Designing a minibinder for an acyl carrier protein

A lone tryptophan sits at one edge of this binding site on the acyl carrier protein of Streptomyces varsoviensis. Beside it lie a short loop and a helix that presents nonpolar, hydroxyl-bearing and acidic side chains. The binder is a 71-residue miniprotein that meets this surface mainly with its first and third helices.

Target sequence: MSTSAVENQADGRSTEDLRAWLTQCVALHVQLTPEQIKPDVPLTDYGLDSIYALTVASEIEDHLGIDLDPTVMWNHPTIDDLVGFLTEPEQTA

Starting binder: MSRNRAVRRQLEKLARKIKEEGLEELREKLRKIIEELKEISDDEPLSDELKEEIDDFIEEFIRYLRERRGQ

Computed backbone of the complex, before any changes:
């Protein structure tokens, strides 16, 4: 009986948990499944318009408890870009 | 959170950013959009005209930001 099979990858799982949530969030707005969203494709290719992009930005803020620039989805247009940005430590004090 | 509230929250944040940057033409356009959005109940669908207004505004704003940064 193994009880510790995944403990050594907690940091990786946190990032993958965010990626999965974000992918699902976007997929719901463009009416696709998460599996149809490729992480390196600009989300506008899936039909994410300005209304949905602003909505997703608000949902990210609520999910993570942070404050985001409203243009975040245009500066980070793929799932990879967003996850990388959102998991970045503060670069300056 | 409803879509209308989520959109309004982000647009109000843009209004503060635009005020700080002194972009008066964009500020006036955005103020009108926010006032229209405030008159719509949270569960009411956004009209195609208002959606297009928001899309056009955002594209114009992103273009201005990129031009100011030399992109």
């Amino acid at each position: 009986m193994s009880t510790s099979a995944v403990e050594n990858q907690a940091d990786g799982r946190s990032t993958e948990d965010l990626r999965a949530w974000l992918t699902q969030c976007v997929a719901l707005h463009v009416q696709l499944t998460p599996e149809q969203i490729k992480p390196d494709v600009p989300l506008t290719d899936y039909g994410l318009d300005s209304i949905y992009a602003l909505t997703v930005a608000s949902e990210i803020e609520d999910h993570l408890g942070i404050d985001l620039d409203p243009t975040v989805m245009w500066n980070h247009p793929t799932i990879d870009d967003l996850v990388g940005f959102l998991t970045e430590p503060e670069q300056t004090a | 959170m409803s879509r209308n509230r989520a959109v309004r929250r982000q647009l109000e944040k843009l209004a503060r950013k635009i005020k700080e940057e002194g972009l008066e033409e964009l500020r006036e356009k955005l103020r009108k959009i926010i006032e229209e959005l405030k008159e719509i109940s949270d569960d009411e669908p956004l009209s195609d005209e208002l959606k297009e207004e928001i899309d056009d505004f955002i594209e114009e704003f992103i273009r201005y930001l990129r031009e100011r940064r030399g992109q």

All structures and binding outcomes here are predictions drawn from modelled interfaces, not measurements. Every substitution is made in the binder, and each design is compared with the parent sequence, the best one up to that point.

1. Is the R3I design predicted to bind more or less avidly than the parent sequence? More avidly. Arg3, in the binder's first helix, lies across the target's Ile51, Tyr52 and Thr55, whereas isoleucine touches only Tyr52. A compact nonpolar group may suit that aromatic ring better than a long, charged one with no salt-bridge partner. R3I enters the parent sequence.

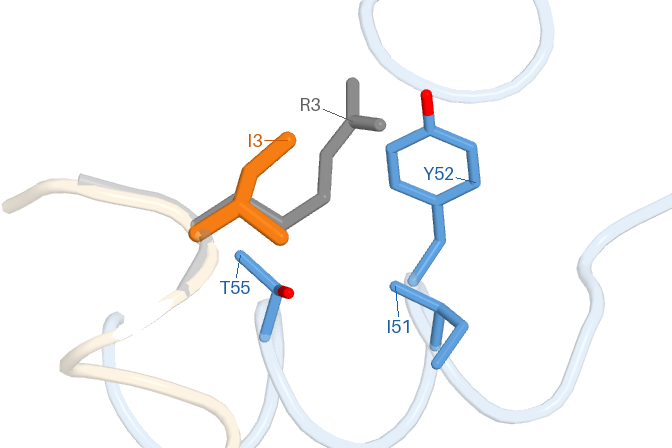
R3I near the target's Ile51, Tyr52 and Thr55, with the old side chain in gray, the new one in orange and target residues in blue. Here and below, any dashes link polar atoms that lie close in one sampled model; only those that persist from model to model count as bonds in the text.

2. Does I3P compromise recognition of the target? Yes, predicted recognition is weaker. Proline gives up the contact that the binder's Ile3 makes with the target's Tyr52 and only grazes Thr55. Its ring, tied back to the backbone, probably cannot reach the tyrosine. Ile3 stays.

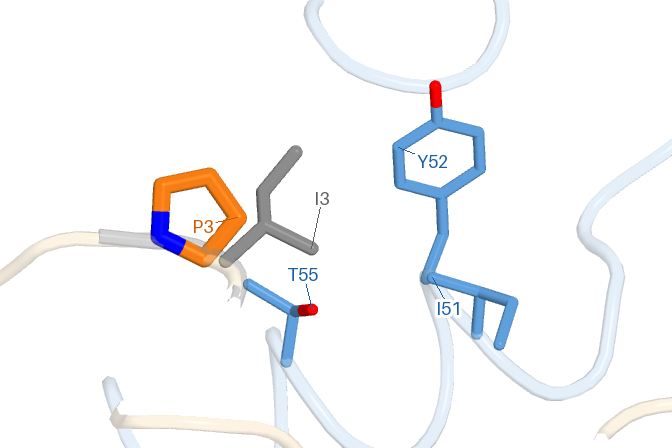
I3P beside the target's Ile51, Tyr52 and Thr55.

3. Would you keep or drop a design with K51R and I58M? Keep it; predicted binding improves. In the binder's third helix, Arg51 rests against the target's Ile51 as lysine does. At binder position 58, isoleucine touches the target's Trp74, while the longer, flexible methionine also reaches Ser50 and Leu54. The binder's Arg66 gains a hydrogen bond to the backbone of Trp74 too. A better fit by methionine is plausible, but neither substitution is tested alone. Both join the parent sequence.

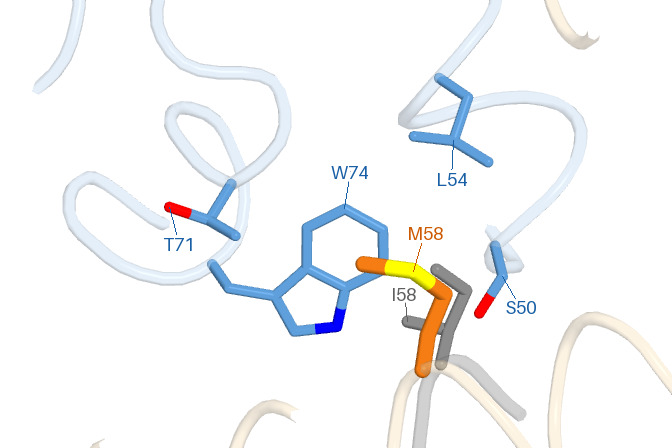
I58M among the target's Ser50, Leu54, Thr71 and Trp74.

4. How would you rate A6L with E24D? Most likely neutral for predicted binding. Like alanine, the binder's Leu6 touches the target's Thr55 and makes a backbone hydrogen bond to Ser58. It adds side-chain contact with Ser58 and Glu59, while the binder's Met1 loses Ser58. Binder position 24, in the second helix, has no lasting target contact with either acid. Neither substitution is carried forward.

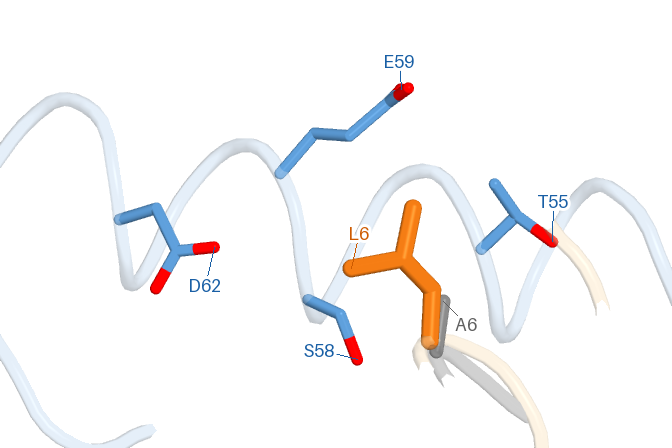
A6L near the target's Thr55, Ser58, Glu59 and Asp62.

5. Is a design with D55P and I62R expected to bind more tightly than the parent sequence? No, about as tightly. The binder's Asp55 hydrogen-bonds to the target's Ser50 but sits near the like charge of Asp49. Proline removes both the bonding and the charge, and touches the target's Ile51 instead. At binder position 62, arginine keeps the target's Trp74 and loses Thr71. The binder's Phe61 shifts from Thr71 to Trp74, and Arg66 loses its hydrogen bond. Gains and losses may cancel, and the parent sequence stands.

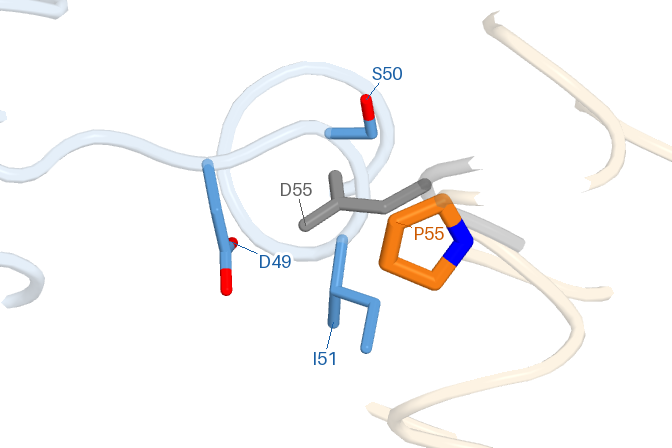
D55P beside the target's Asp49, Ser50 and Ile51.

6. Does A6L alone make the modelled binding more or less avid? It is about equally avid. The binder's Leu6 again extends to the target's Ser58 and Glu59, and the binder's Met1 again leaves Ser58. Extra nonpolar bulk seems to earn little on this polar stretch of the target helix, so Ala6 stays.

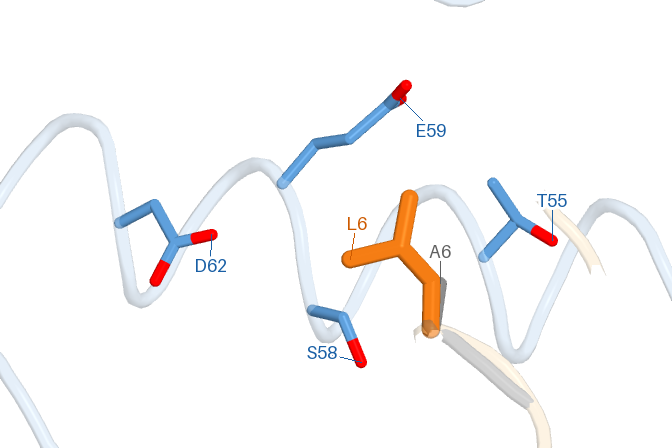
A6L alongside the target's Thr55, Ser58, Glu59 and Asp62.

7. Do M58T and I62L compromise recognition? Yes, the model predicts poorer recognition. The binder's Thr58 still touches the target's Ser50 and Trp74, and even hydrogen-bonds to Ser50, but it falls short of Leu54. The binder's Leu62 keeps Trp74 and loses Thr71, and the Arg66 hydrogen bond disappears. The new polar bond may be a poor trade for nonpolar contact, although either substitution could be responsible. Both are dropped.

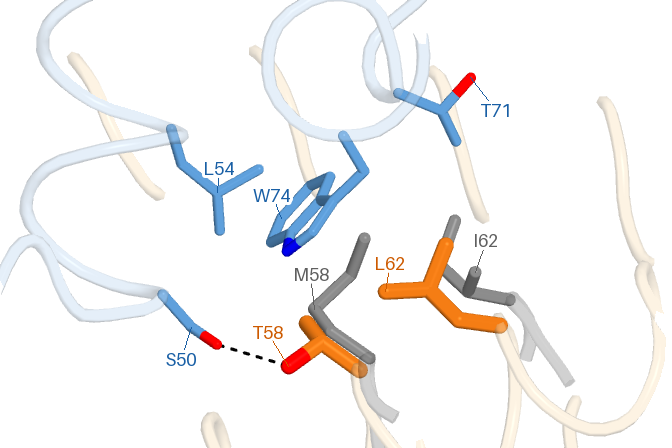
M58T and I62L with the target's Ser50, Leu54, Thr71 and Trp74.

8. Would you keep or drop E24D on its own? Either way; predicted binding hardly shifts. Neither glutamate nor aspartate at binder position 24 has a steady contact with the target. The bond from the binder's Arg66 to the backbone of the target's Trp74 vanishes in this model, which suggests that it contributes little. The parent sequence retains Glu24.

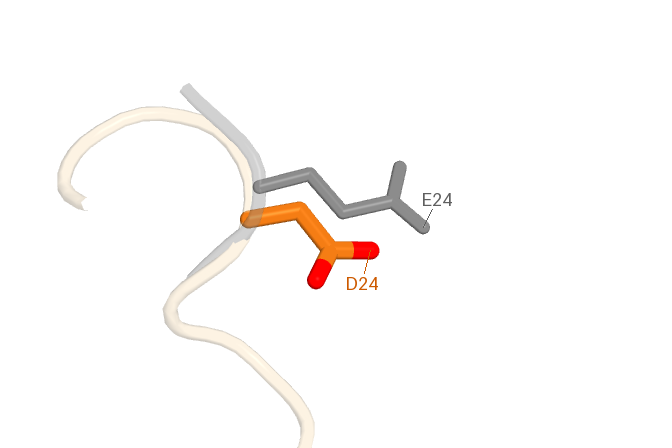
E24D, with no target residue close enough to be drawn.

9. How would you rate V7I with K13R? Most likely harmful to predicted binding. In the first helix, the binder's Ile7 meets the target's Ile51 and Leu54 just as valine does. The binder's Lys13 forms salt bridges with the target's Glu61 and Asp67, hydrogen-bonds to the backbone of Leu68 and leans on Pro70. Arginine keeps all of these except the Asp67 bridge. Lysine's compact charged tip may fit better between the acids, though crowding by Ile7 cannot be excluded. Neither is adopted.

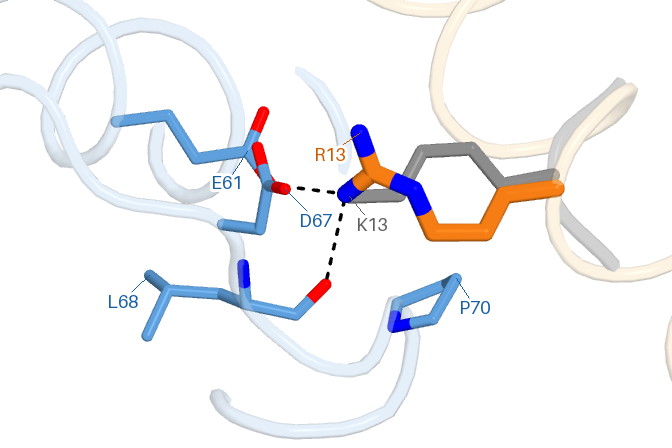
K13R among the target's Glu61, Asp67, Leu68 and Pro70.

10. Does the model have E52R with I62V binding more tightly than the parent sequence? No, about as tightly. The charge reversal at binder position 52 falls on a residue with no persistent target contact before or after. The shorter valine at binder position 62 loses the target's Thr71 but stays against Trp74, so reaching Thr71 from here appears optional. The parent sequence is unchanged.

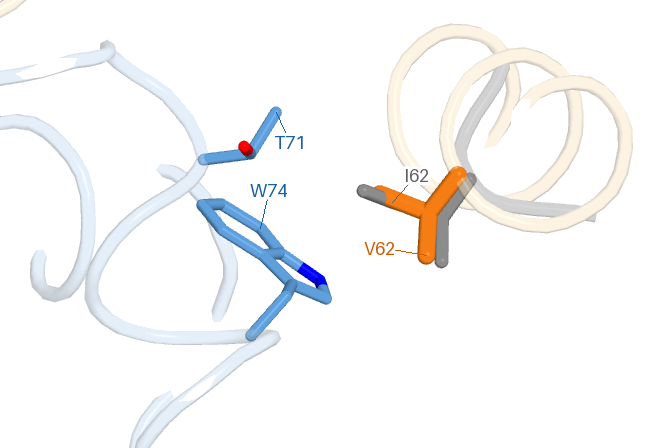
I62V next to the target's Thr71 and Trp74.

11. With K13Y and M58I, is predicted binding more or less avid? Less avid. The binder's Tyr13 retains only the contact with the target's Pro70, giving up the Glu61 and Asp67 salt bridges and the hydrogen bond to Leu68. At binder position 58, isoleucine touches the target's Ser50, Leu54 and Trp74 in this model, as methionine does. The contacts point to the missing positive charge as a likely cause, but the return to isoleucine may also cost something. Lys13 and Met58 stay.

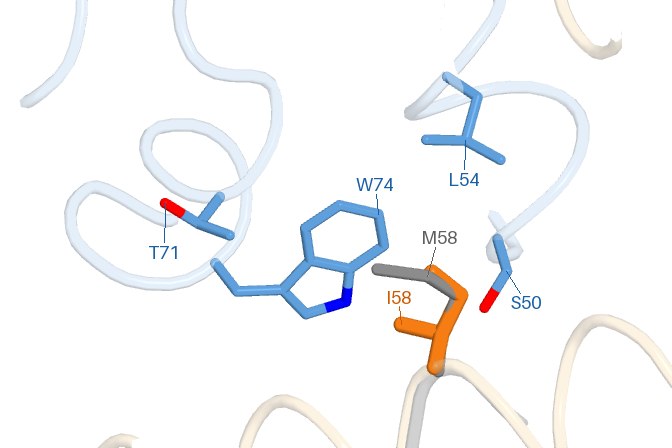
M58I with the target's Ser50, Leu54, Thr71 and Trp74.

12. Does F61I compromise recognition? No, predicted recognition is essentially unaffected. The binder's Phe61, in the third helix, rests on the target's Thr71, while isoleucine has no lasting contact with the target. A large ring against this small, polar loop residue evidently adds little. With no gain from the substitution, Phe61 remains.

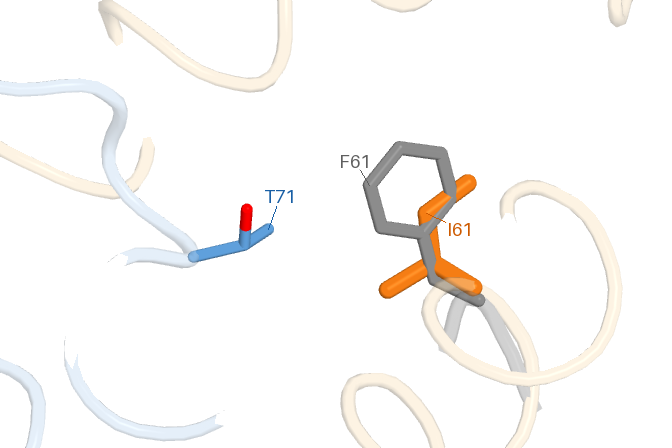
F61I near the target's Thr71.

13. Would you keep or drop R9Q with Q10M? Drop it; predicted binding suffers. The binder's Arg9 forms salt bridges with the target's Glu61 and Asp62, lies against Ser58 and hydrogen-bonds to its backbone. Neutral glutamine merely brushes Ser58. The binder's Met10 keeps glutamine's contacts with the target's Leu54, Ala57 and Pro70, and touches Ser58 and Glu61 without glutamine's hydrogen bonds to them. The binder's Met1 and Ala6 also lose their hold on Ser58, and Met58 loses Leu54. Stripping polar partners from the acidic end of the target helix probably explains the decline.

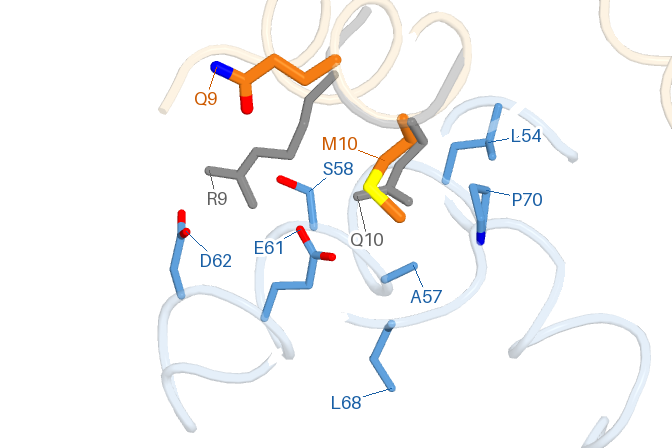
R9Q and Q10M facing the target's Leu54, Ala57, Ser58, Glu61, Asp62 and Pro70.

14. How would you rate Q10L with F61T? Neutral for predicted binding, most likely. The binder's Leu10 sits against the target's Leu54, Ala57, Ser58 and Pro70, without the hydrogen bonds to Ser58 and Glu61. The binder's Thr61 loses the target's Thr71. Contacts around the target's Ser58 rearrange, with the binder's Met1 and Ala6 letting go and Arg9 gaining a hydrogen bond. Gln10's hydrogen bonds thus look replaceable, which casts more suspicion on R9Q in design 13. The parent sequence stays as it is.

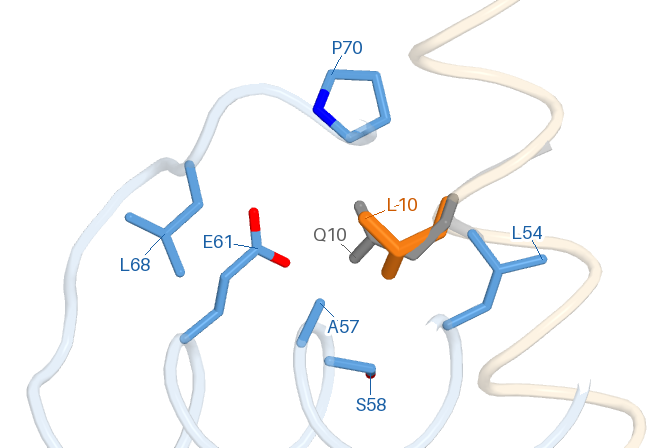
Q10L among the target's Leu54, Ala57, Ser58, Glu61, Leu68 and Pro70.

15. Is a design with R51L and M58Q predicted to bind more tightly? No, much less tightly. The binder's Leu51 touches the target's Ile51, as arginine does. The binder's Gln58 keeps the target's Ser50 and Leu54 but loses Trp74. The binder's Asp55 and Arg66 also lose their hydrogen bonds to the backbones of Ser50 and Trp74, respectively. A polar amide may be a poor replacement for methionine between a leucine and a tryptophan, though losing the charge of Arg51 could matter too. Both substitutions are discarded.

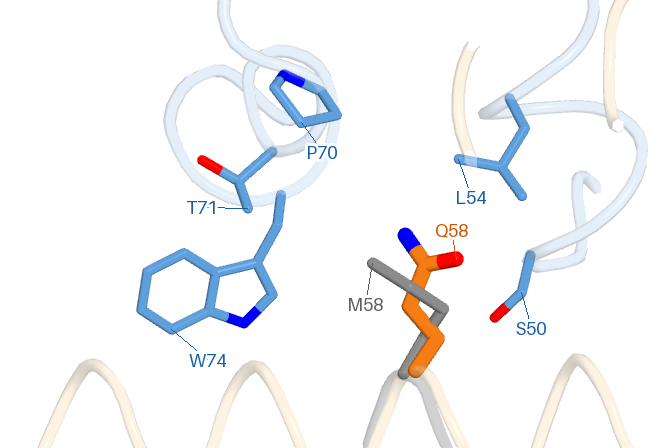
M58Q with the target's Ser50, Leu54, Pro70, Thr71 and Trp74.

16. Does I54Q give more or less avid binding in the model? About equally avid. The binder's Ile54, in the third helix, touches the target's Ile51. Glutamine keeps that contact and reaches the target's Leu54, which the binder's Met58 now leaves, while the binder's Asp55 adds a backbone hydrogen bond to the target's Ser50. The position seems to accept an uncharged polar side chain, but without benefit, so Ile54 stays.

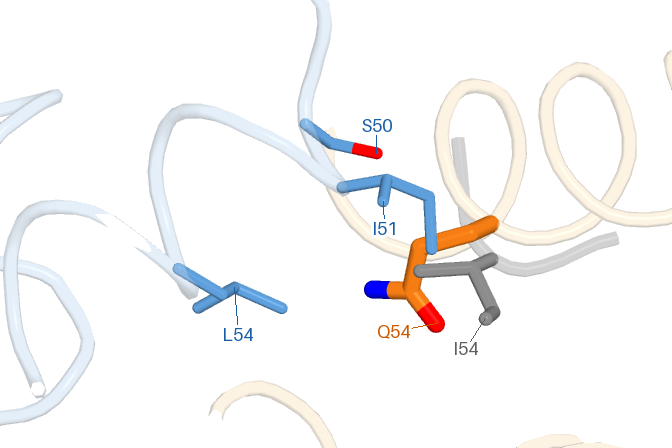
I54Q beside the target's Ser50, Ile51 and Leu54.

17. Do I3F and L11V compromise recognition? Yes, predicted recognition declines. The binder's Phe3 spreads over the target's Ile51, Tyr52 and Thr55, where isoleucine meets only Tyr52. The binder's Leu11 rests against the target's Leu54, which valine scarcely reaches. The binder's Val7 and Met58 lose Leu54 as well, and Gln10 loses the target's Pro70. The nonpolar cluster around Leu54 appears to loosen, whether from the larger ring, the shorter valine or both. Neither is kept.

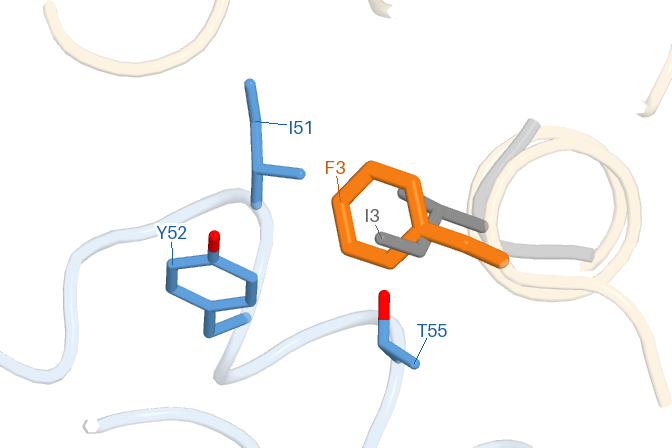
I3F against the target's Ile51, Tyr52 and Thr55.

18. Would you keep or drop A6P? Drop it; binding is predicted to suffer. The binder's Pro6 preserves alanine's contact with the target's Thr55 and its backbone hydrogen bond to Ser58. The binder's Ile3 gains the target's Ile51, and Met1 loses Ser58, as it does harmlessly with A6L. These contacts do not explain the result. Proline lacks a backbone amide hydrogen and may strain the first helix.

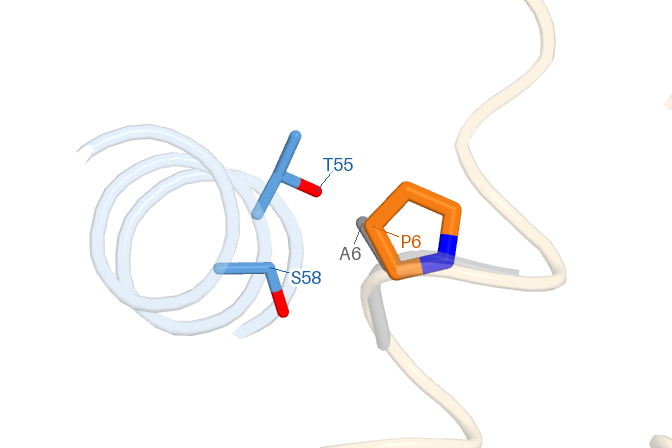
A6P beside the target's Thr55 and Ser58.

19. How would you rate R9Q with I54R? Most likely very harmful, with a large fall in predicted binding. The binder's Gln9 again forfeits the salt bridges to the target's Glu61 and Asp62 and only skims Ser58. The binder's Arg54 still touches the target's Ile51 but brings a charge to a nonpolar patch. The binder's Met1 and Ala6 lose Ser58, and Val7 loses the target's Leu54. Both substitutions may contribute, and neither is carried forward.

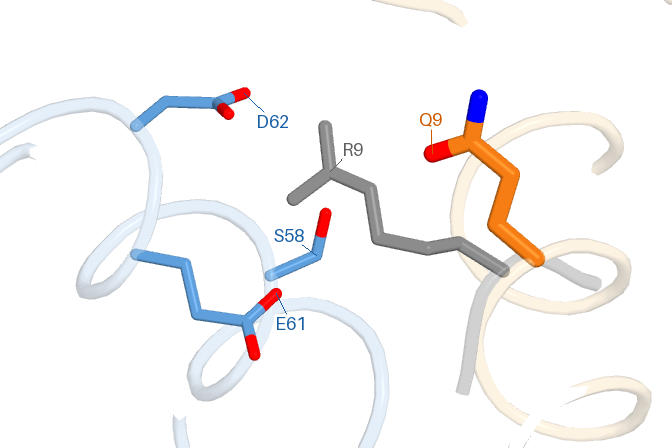
R9Q near the target's Ser58, Glu61 and Asp62.

The best sequence overall is design 3, which carries R3I, K51R and I58M. It is predicted to bind better than the starting binder, and its interface is modelled with confidence.

Final binder: MSINRAVRRQLEKLARKIKEEGLEELREKLRKIIEELKEISDDEPLSDELREEIDDFMEEFIRYLRERRGQ

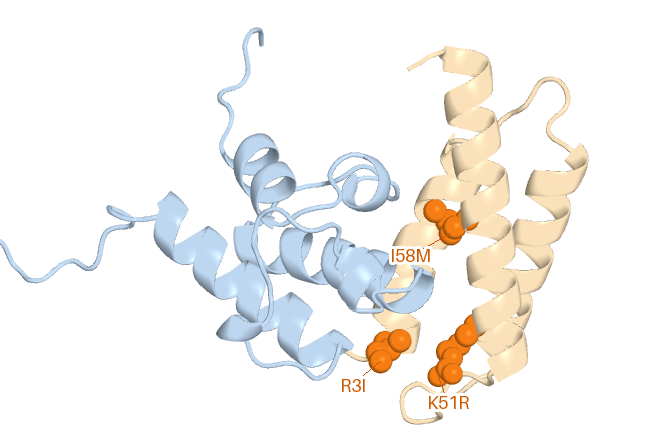
The whole final complex, with the target in pale blue, the binder in pale orange and the side chains that differ from the start as orange spheres.

The predictions favor a binder that covers the target's nonpolar patch of Ile51, Leu54 and Trp74. The binder's Val7, Leu11, Ile54 and Met58 do this, with Arg51 alongside. Position 58 appears to want a nonpolar side chain that reaches the tryptophan, since the designs with threonine or glutamine there fare worse, though each has a second substitution. At binder position 3, isoleucine against the target's Tyr52 is preferred to arginine or proline, and it is the only improvement traced to a single substitution.

The predictions also favor positive charge facing the target's Glu61, Asp62 and Asp67, supplied by the binder's Arg9 and Lys13. Every design that replaces either does worse, even with arginine at position 13, although these too are paired substitutions.

Binder positions 24, 52, 61 and 62 look tolerant, as does position 10 toward leucine, and extra bulk at position 6 brings no predicted gain. The models argue against proline at binder positions 3 and 6 and, less certainly, against shortening Leu11 or placing a charge at position 54.